The starting design was an antibody Fv against the N-terminal Ras-GEF domain of Ras guanine nucleotide exchange factor C from Dictyostelium discoideum.

Target: GNPQIMGGSLPQLVDKLTHHNISDPNFRDVFLLTFRAFTTPCNLFDLLVETFQRQKHLKNGRVVNVITSWVVHHFYDFEKDKLSDFTQDPNHNPQLLSEKLEQFIYSEDHQSVSQIKLQYF

Starting design: VH: EVQLVQSGAEVKKPGSSVKVSCKASGGNFSNSVISWVRQAPGQGLEWMGVIVVLLEVANYAQKFQGRVTITADESTSTAYMELSSLRSEDTAVYYCARVHMSPRSHAFDYWGQGTLVTVSS VL: NFMLTQPHSVSESPGKTVTISCTRSSGSIRKEYVQWYQQRPGSAPTTVIYEDSKRPSGVPDRFSGSIDSSSNSASLTISGLKTEDEADYYCQSYDSEVNTDVFGGGTKLTVL

Computed backbone of the complex, before any changes:
């Protein structure tokens, strides 16, 4: 096993990242720069989607802002062709991550994910 | 310029604990990623763990899981590493280092001067 | 989990060129960038190469890094050897499967 000891659990960190009442762009920016030290892009994305579904009724856009910032500033996680040697590695799998993002975009109404679509496509 | 200044050498008895400090100056400590690396006499470098300061997230090498705690105090710009249940094999120089994170890379760009911890009966 | 294997020691004369290897035991060496650190006796390590082949400011261009996919290894090459290059050298790479950093065993460079 590869246990992590954290000041809080990853779901708790994601809740803080996406808190409906608190906007903290610096926390978001640092999180997106550093999360690969303690989790994977695919694991983080799954948690963000789970959080989106839980917060959907609030219509606050917090998760969409995080994903948009991820796509704009850290696009390398989604670049399939540059990392083709690593397509079978769950920790460096841009093909799987890009498929997850596209499935998310497809499954949601246009208005909710328009900013992600604009930056991604 | 970033500087990392560590606490002084310590002599400890087996079974006790040690807490080494690493005070940062220059740069933005809150946005820093700090790793701890040790080196037993005549031996190589061994990674112990990392903290993402702003997020209060620490991650540890499996070998040290359960014995090491890495923390940080933003108000004093100081990171700490505490190693418990000390054995003679824990005699080493302990380094803190700042991590520059980029895609597929964790580069240690600034190192503290090292802290010798000697465990003897 | 992978290991990085380096020769225990290498030696060469001033003015000559030395190459220190760093072989990854499993998975591709190209999966994560490789860094190289120089450690002089009694001192903390300092970075001489990062991201396979890049030099930090102040590191002379006689230090170079490279990757050989066929042998699954990284190499540090030091040309025009000087007596101050006598040091221990470590390679390092990130293991993204377990979120840990891995160091090679280190190579003692002696400049005769």
């Amino acid at each position: 096993g590869n246990p992590q000891i954290m000041g809080g659990s990853l779901p708790q960190l994601v809740d803080k990242l996406t808190h409906h009442n608190i906007s903290d762009p610096n926390f978001r920016d640092v999180f997106l720069l550093t999360f690969r030290a303690f989790t994977t892009p695919c694991n983080l994305f799954d948690l963000l989607v789970e959080t989106f579904q839980r917060q959907k009724h609030l219509k606050n856009g917090r998760v969409v802002n995080v994903i948009t910032s991820w796509v704009v500033h850290h696009f390398y996680d989604f670049e399939k062709d540059k990392l083709s040697d690593f397509t079978q590695d769950p920790n460096h799998n841009p093909q799987l991550l890009s498929e997850k993002l596209e499935q998310f975009i497809y499954s949601e109404d246009h208005q909710s994910v328009s900013q992600i679509k604009l930056q991604y496509f | 310029e970033v500087q990392l200044v560590q606490s002084g050498a310590e002599v400890k008895k087996p079974g006790s604990s040690v807490k080494v400090s690493c005070k940062a100056s220059g740069g933005n400590f809150s946005n820093s990623v700090i790793s701890w690396v040790r080196q037993a006499p005549g031996q190589g470098l061994e990674w112990m763990g990392v903290i993402v300061v702003l997020l209060e997230v620490a991650n540890y090498a499996q070998k040290f899981q359960g014995r090491v705690t890495i923390t940080a105090d933003e108000s004093t710009s100081t990171a700490y590493m505490e190693l418990s249940s000390l054995r003679s094999e824990d005699t080493a120089v302990y380094y803190c280092a700042r991590v520059h994170m980029s895609p597929r890379s964790h580069a240690f760009d600034y190192w503290g001067q090292g802290t010798l911890v000697t465990v003897s009966s | 989990n992978f290991m990085l294997t380096q020769p225990h020691s290498v030696s060469e004369s001033p003015g000559k060129t030395v190459t220190i290897s760093c072989t990854r035991s499993s998975g591709s060496i190209r999966k994560e960038y490789v860094q190289w650190y120089q450690q002089r006796p009694g001192s903390a390590p300092t970075t001489v190469i990062y991201e396979d082949s890049k030099r930090p400011s102040g590191v002379p261009d006689r230090f170079s890094g490279s990757i050989d996919s066929s042998s699954n290894s990284a190499s540090l090459t030091i040309s025009g050897l000087k007596t101050e290059d006598e040091a221990d050298y470590y390679c390092q790479s990130y293991d993204s499967e377990v979120n840990t950093d891995v160091f090679g065993g280190g190579t003692k460079l002696t400049v005769l």

All structures and binding changes here were computed, not measured. Numbering is sequential along each chain.

Heavy-chain Val52, Leu54, Leu55 and Val57, in CDR-H2, covered a largely hydrophobic helical patch that included target Leu13, Phe27, Val30, Phe31 and Phe38. CDR-H3 reached target Ala37 and Tyr76, while CDR-L3 hydrogen-bonded to the backbone of target Arg36.

## Variant 1

Heavy-chain p.Ala58Met, p.Met101Trp and p.Pro103Ile came with light-chain p.Lys31Phe. The old residues had, respectively, grazed target residues 4–6, contacted Thr34, Arg36 and Ala37, rested on Tyr76, and salt-bridged Asp89.

Predicted binding was on par with the starting design, which was retained. Trp101 hydrogen-bonded to the target's Leu33 backbone and Ile103 reached target Phe86, but losses, including the salt bridge, may have offset these gains.

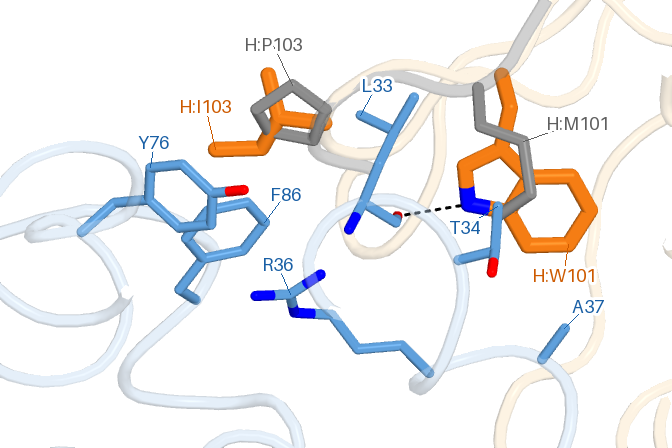
Heavy-chain p.Met101Trp and p.Pro103Ile near target Leu33, Tyr76 and Phe86, with old side chains gray, new ones orange and target residues blue. These views use one predicted model apiece and draw its polar contacts as dashes; the description keeps to bonds found in a majority of the models.

## Variant 2

Heavy-chain p.Ser30Lys and p.Glu56Gly joined light-chain p.Glu97Asp and p.Asn99Pro. Ser30 had lacked steady contacts, Glu56 had shared a backbone hydrogen bond with target Gly7, Glu97 had approached target Asp89, and Asn99 had engaged target Arg36 through Phe38.

The swaps increased predicted affinity, giving a new best design so far. Pro99 lay against target Phe38 and Thr39, and Asp97 sat clear of target Asp89. Nonpolar packing and reduced repulsion may both have helped.

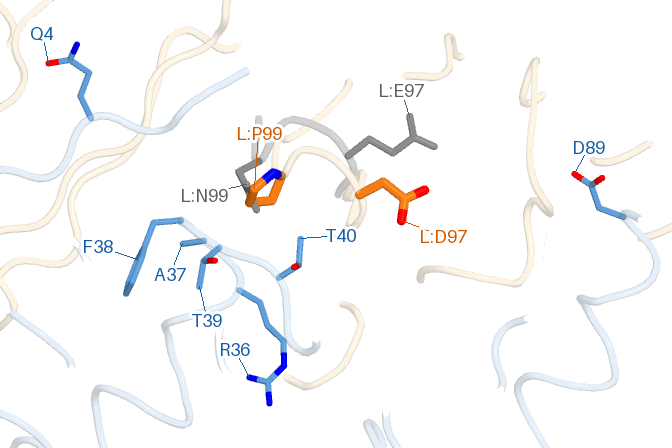
Light-chain p.Asn99Pro and p.Glu97Asp with target Phe38, Thr39 and Asp89.

## Variant 3

Light-chain p.Pro99Trp replaced the proline lying against target Phe38 and Thr39.

With this swap, modelled binding weakened, so proline stayed. Tryptophan added a hydrogen bond to the target's Thr39 backbone, but heavy-chain Val33 and Val52 lost contacts, suggesting that its bulk disturbed neighboring packing.

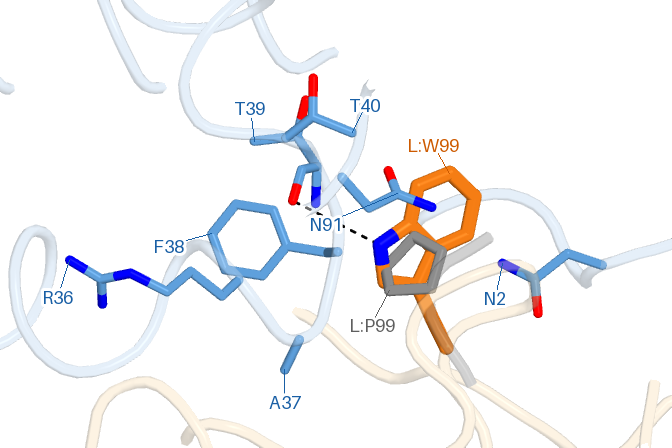
Light-chain p.Pro99Trp with target Ala37, Phe38 and Thr39.

## Variant 4

Heavy-chain p.Leu55Val and p.Ala58Ile accompanied light-chain p.Lys31Leu. Leu55 had nestled among target Phe27, Phe31 and Phe38, Ala58 had grazed target residues 4–6, and Lys31 had no lasting partner.

Predicted affinity fell sharply, and the swaps were dropped. The antibody could not be placed reliably. Valine may have been too short for the aromatic cluster, although it was not tested alone.

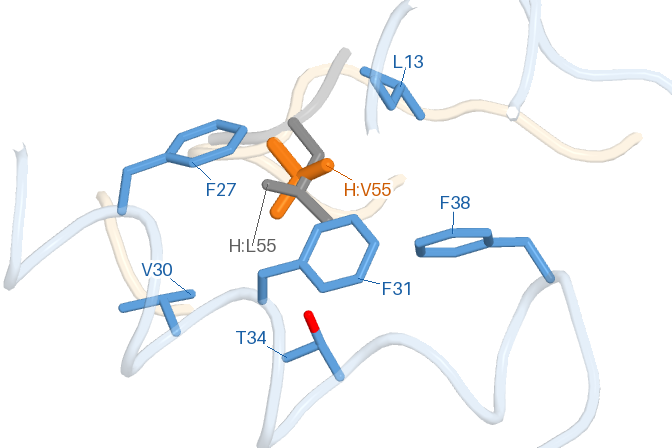
Heavy-chain p.Leu55Val with target Phe27, Phe31 and Phe38.

## Variant 5

Heavy-chain p.Val50Tyr and p.Leu55Tyr were combined with light-chain p.Val98Tyr and p.Pro99His. Leu55 and Pro99 had both contacted target Phe38, while the valines had only brushed target Ala37 and Gly1.

Expected binding was far weaker than for the best design so far, which stood. No dependable binding geometry emerged; the added rings may have crowded the interface.

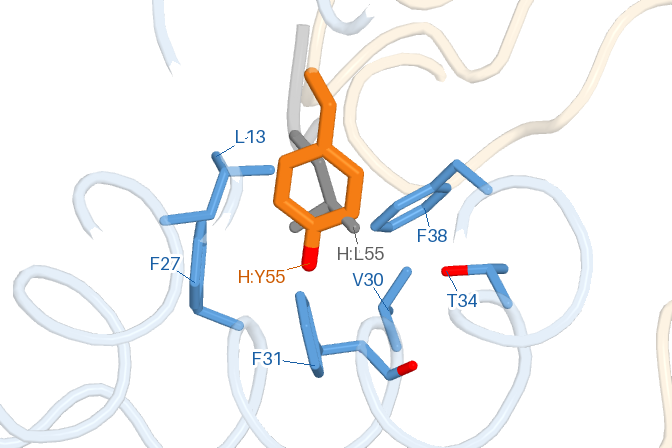
Heavy-chain p.Leu55Tyr with target Phe27, Phe31 and Phe38.

## Variant 6

The heavy-chain swaps were p.Val33Ser, p.Leu54Tyr, p.Ala58Trp and p.Asn59Tyr. Val33 had touched target Thr34, Leu54 target Val30, and Ala58 very little. Asn59 had hydrogen-bonded to the target's Ala37 backbone.

Together they greatly decreased predicted affinity and were discarded. The complex was too uncertain to interpret, though crowding or loss of the asparagine's bond was plausible.

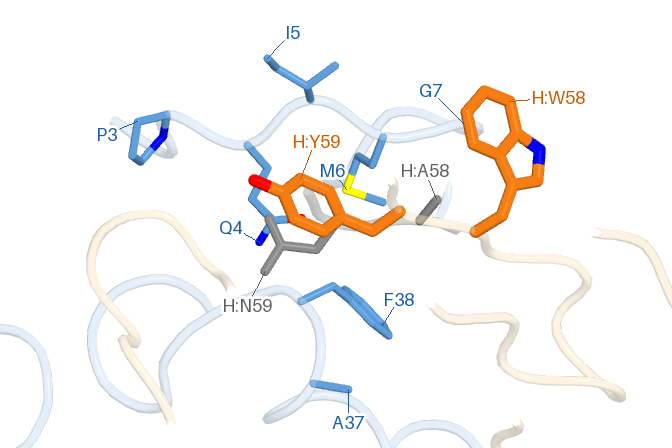
Heavy-chain p.Asn59Tyr and p.Ala58Trp with target Met6, Ala37 and Phe38.

## Variant 7

Heavy-chain p.Leu54Met and p.Pro103Val, plus light-chain p.Ser28Glu, changed residues that had touched target Val30, Tyr76 and Phe86, respectively.

Once these were introduced, modelled binding weakened greatly, and none was kept. Met54 and Val103 retained those partners, but Glu28 lay beside target Asp85. Repulsion between the acids may have contributed, as may lost heavy-chain contacts with target Leu13 and Phe38.

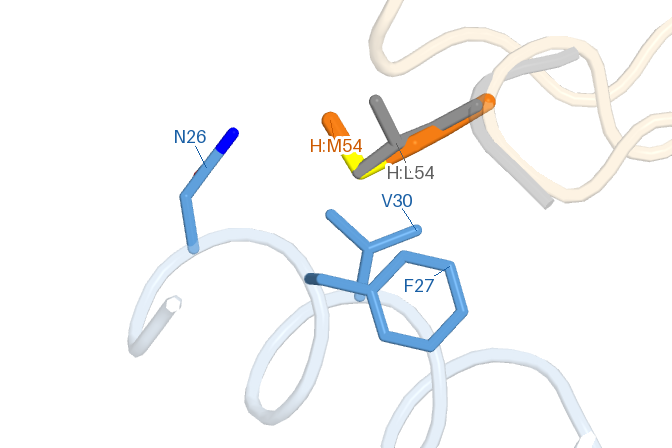
Heavy-chain p.Leu54Met with target Asn26, Phe27 and Val30.

## Variant 8

This variant carried heavy-chain p.Val33Ser, p.Val57Tyr and p.His106Leu. Val33 had met target Thr34, Val57 had covered target Ile5, Leu13 and Phe38, and His106 had skimmed target Arg36 and Ala37.

Computed affinity dropped steeply, and the variant was set aside without a reliable placement. It shared p.Val33Ser with variant 6, making that swap a suspect, though an unproven one.

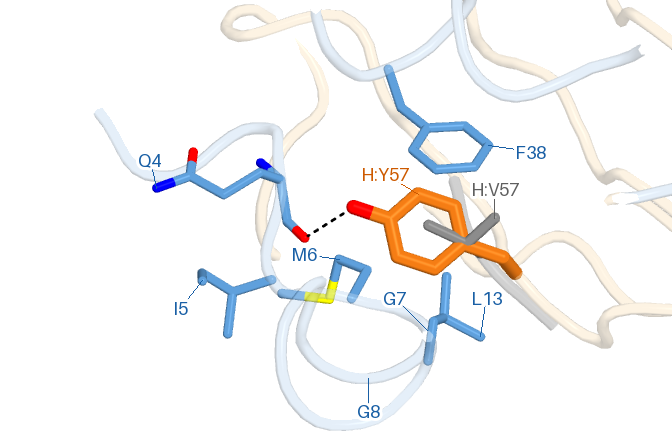
Heavy-chain p.Val57Tyr with target Ile5, Leu13 and Phe38.

## Variant 9

Heavy-chain p.Arg104Ile came with light-chain p.Arg30Tyr and p.Ser96Gln. Arg104 had sat near the like-charged target Lys82, Arg30 had lacked a steady partner, and Ser96 had brushed target Thr40.

Predicted binding was far weaker than for the best design so far, which remained. Tyr30 reached target Leu83 and Gln96 target Pro41, but the antibody shifted and lost heavy-chain contacts, including with target Thr34. That may have outweighed any charge relief.

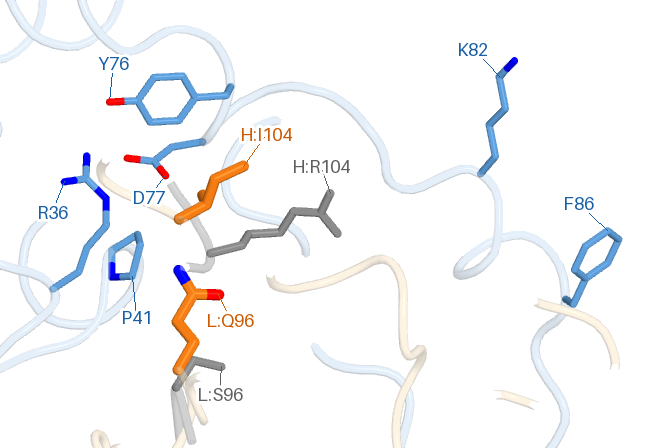
Light-chain p.Ser96Gln and heavy-chain p.Arg104Ile with target Pro41, Tyr76 and Lys82.

## Variant 10

Heavy-chain p.His106Gln replaced a residue that had only skimmed target Arg36 and Ala37.

The swap increased predicted affinity and was carried forward. Gln106 hydrogen-bonded to the target's Arg36 backbone. Its flexible amide probably reached a polar group that the histidine ring had not.

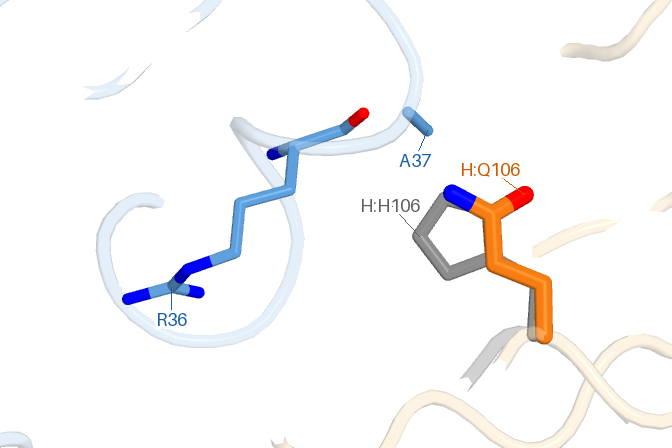
Heavy-chain p.His106Gln with target Arg36 and Ala37.

## Variant 11

The light-chain swaps were p.Tyr33Pro, p.Tyr94Leu, p.Thr100Val and p.Asp101Gln. Only Tyr94 had made steady contact, leaning on target Arg36 and hydrogen-bonding to its backbone.

With these introduced, modelled binding stayed about the same, and they were not adopted. Leu94 lost the bond, while heavy-chain Arg104 gained one to target Tyr76, perhaps compensating.

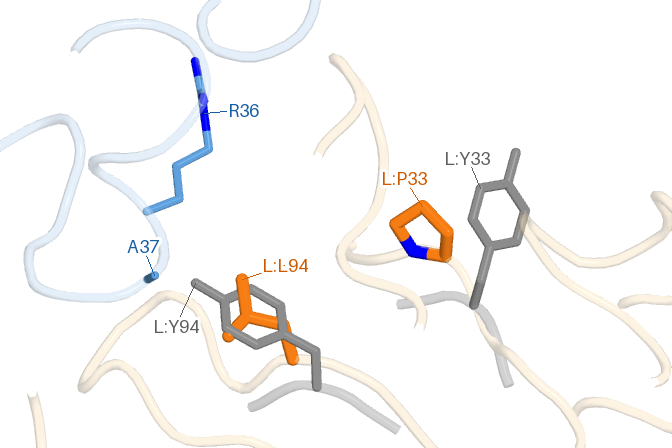
Light-chain p.Tyr94Leu and p.Tyr33Pro with target Arg36 and Ala37.

## Variant 12

Light-chain p.Glu32Asn, p.Tyr33Ala and p.Tyr94His changed two residues without steady contacts and the tyrosine bonded to target Arg36.

Predicted affinity went up slightly, making this the best design so far. His94 preserved the backbone bond with a smaller ring, and Asn32 and Ala33 remained unengaged. The contacts did not explain the gain.

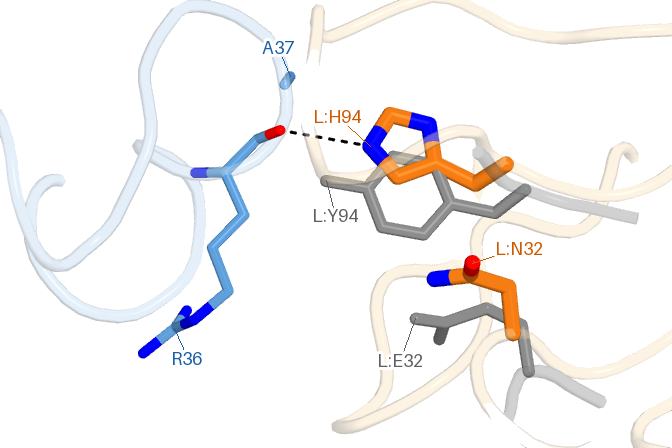
Light-chain p.Tyr94His and p.Glu32Asn with target Arg36 and Ala37.

## Variant 13

Heavy-chain p.Val57Tyr, p.Pro103Met and p.Gln106Phe joined light-chain p.Val98Ser. The old residues had, respectively, covered target Ile5, Leu13 and Phe38, touched Tyr76, bonded to Arg36, and grazed Gly1.

Expected binding was comparable to the best design so far, which was kept. The antibody shifted, with Tyr57 hydrogen-bonding to the target's Leu10 backbone and Phe106 trading a hydrogen bond for packing. These changes may have balanced out. Tyr57 was thus tolerated here, despite variant 8.

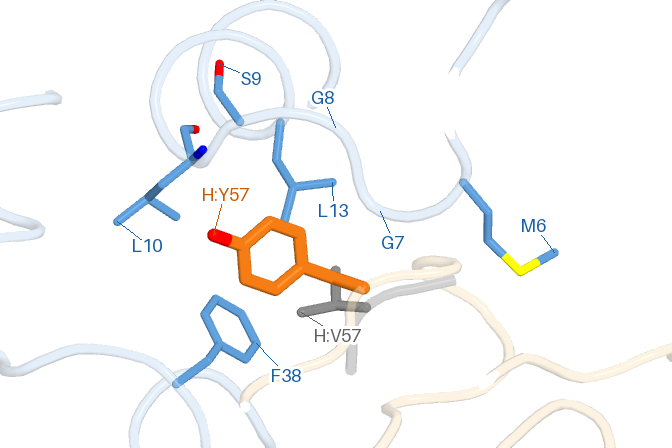
Heavy-chain p.Val57Tyr with target Leu10, Leu13 and Phe38.

## Variant 14

Heavy-chain p.Lys30Ser and p.Gly56Glu, with light-chain p.Ala33Tyr and p.His94Tyr, restored starting residues. His94 had bonded to target Arg36, Gly56 had brushed target Met6, and the others had lacked steady contacts.

The reversions left predicted affinity essentially unaltered and were not kept. Tyr94 bonded to target Arg36, while heavy-chain Gln106 lost its bond, possibly offset by new ones to target Gly1 and Asn2. The result suggested that variant 2 had owed more to its light-chain swaps.

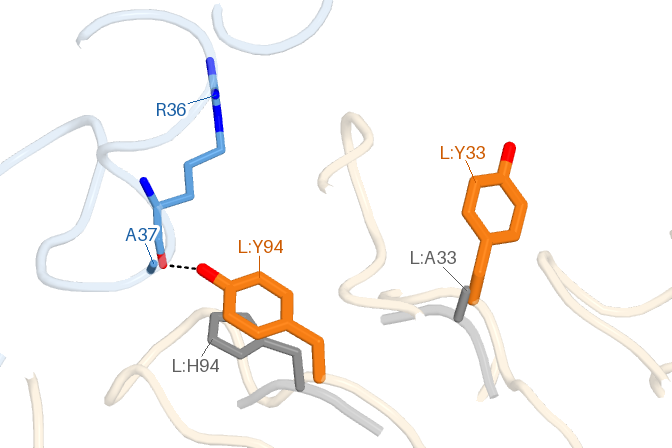
Light-chain p.His94Tyr and p.Ala33Tyr with target Arg36 and Ala37.

## Variant 15

Heavy-chain p.Gly56Phe and p.Val57Leu accompanied light-chain p.Pro99Thr. Gly56 had grazed target Met6, while Val57 and Pro99 had both pressed against target Phe38.

With these swaps, modelled binding weakened greatly, and they were dropped. Leu57 and Thr99 kept their predecessors' partners, and Phe56 made a backbone hydrogen bond with target Gly7, so the contacts left the loss unexplained. Replacing glycine and proline may have altered the loops' preferred shapes.

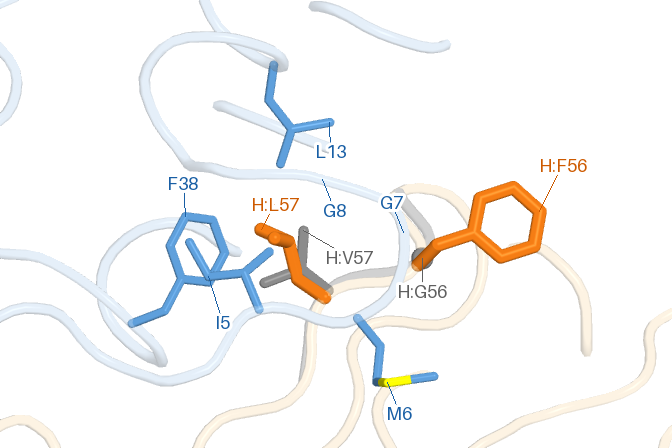
Heavy-chain p.Val57Leu and p.Gly56Phe with target Gly7, Leu13 and Phe38.

## Variant 16

Light-chain p.Pro99Trp was tried in the updated design, where proline still rested on target Phe38 and Thr39.

Predicted affinity went down sharply, and proline was retained. Tryptophan touched more of the target, but heavy-chain Val33 lost target Thr34, and heavy-chain Asn59 lost its hold on target Ala37 and Phe38. Bulk again seemed to disrupt neighboring contacts.

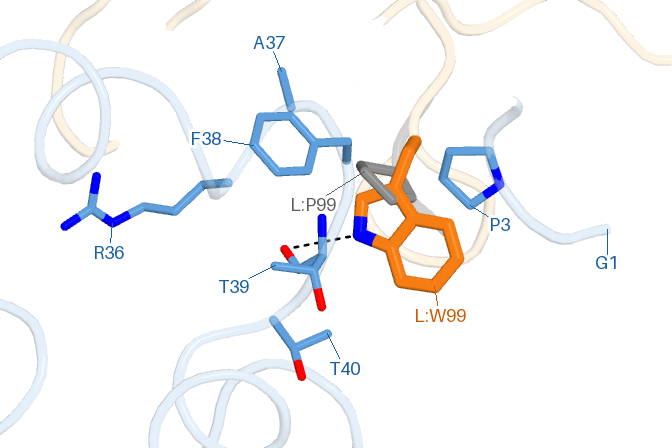
Light-chain p.Pro99Trp with target Pro3, Phe38 and Thr39.

## The resulting design

Variant 12 was best overall, with a confidently modelled interface and far stronger predicted binding than the start. It carried heavy-chain p.Ser30Lys, p.Glu56Gly and p.His106Gln, and light-chain p.Glu32Asn, p.Tyr33Ala, p.Tyr94His, p.Glu97Asp and p.Asn99Pro.

Final design: VH: EVQLVQSGAEVKKPGSSVKVSCKASGGNFKNSVISWVRQAPGQGLEWMGVIVVLLGVANYAQKFQGRVTITADESTSTAYMELSSLRSEDTAVYYCARVHMSPRSQAFDYWGQGTLVTVSS VL: NFMLTQPHSVSESPGKTVTISCTRSSGSIRKNAVQWYQQRPGSAPTTVIYEDSKRPSGVPDRFSGSIDSSSNSASLTISGLKTEDEADYYCQSHDSDVPTDVFGGGTKLTVL

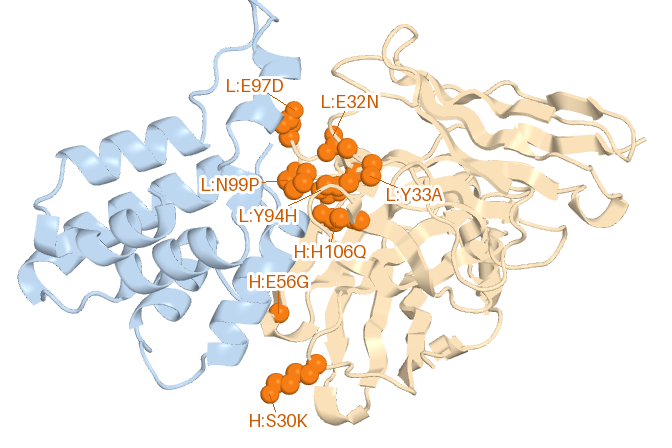
The final complex, with the target pale blue, the binder pale orange and changed side chains as orange spheres.

## What the target wanted

The predictions favored aliphatic side chains over the target's hydrophobic helical patch: heavy-chain Leu55 among the phenylalanines, supported by Val33, Val52, Leu54 and Val57. These positions were never changed alone, so their individual importance remained uncertain. Compact light-chain Pro99 suited target Phe38 and Thr39.

Along the backbone of target Arg36 and Ala37, the predictions favored neutral hydrogen-bonding side chains: heavy-chain Asn59 and Gln106, and light-chain His94 or Tyr94. Only Gln106 had its benefit isolated, and position 94 appeared tolerant.

They argued against tryptophan at light-chain 99 and, less directly, against resizing heavy-chain Leu55, serine at heavy-chain 33, several new aromatics in CDR-H2, and acids beside target Asp85 or Asp89.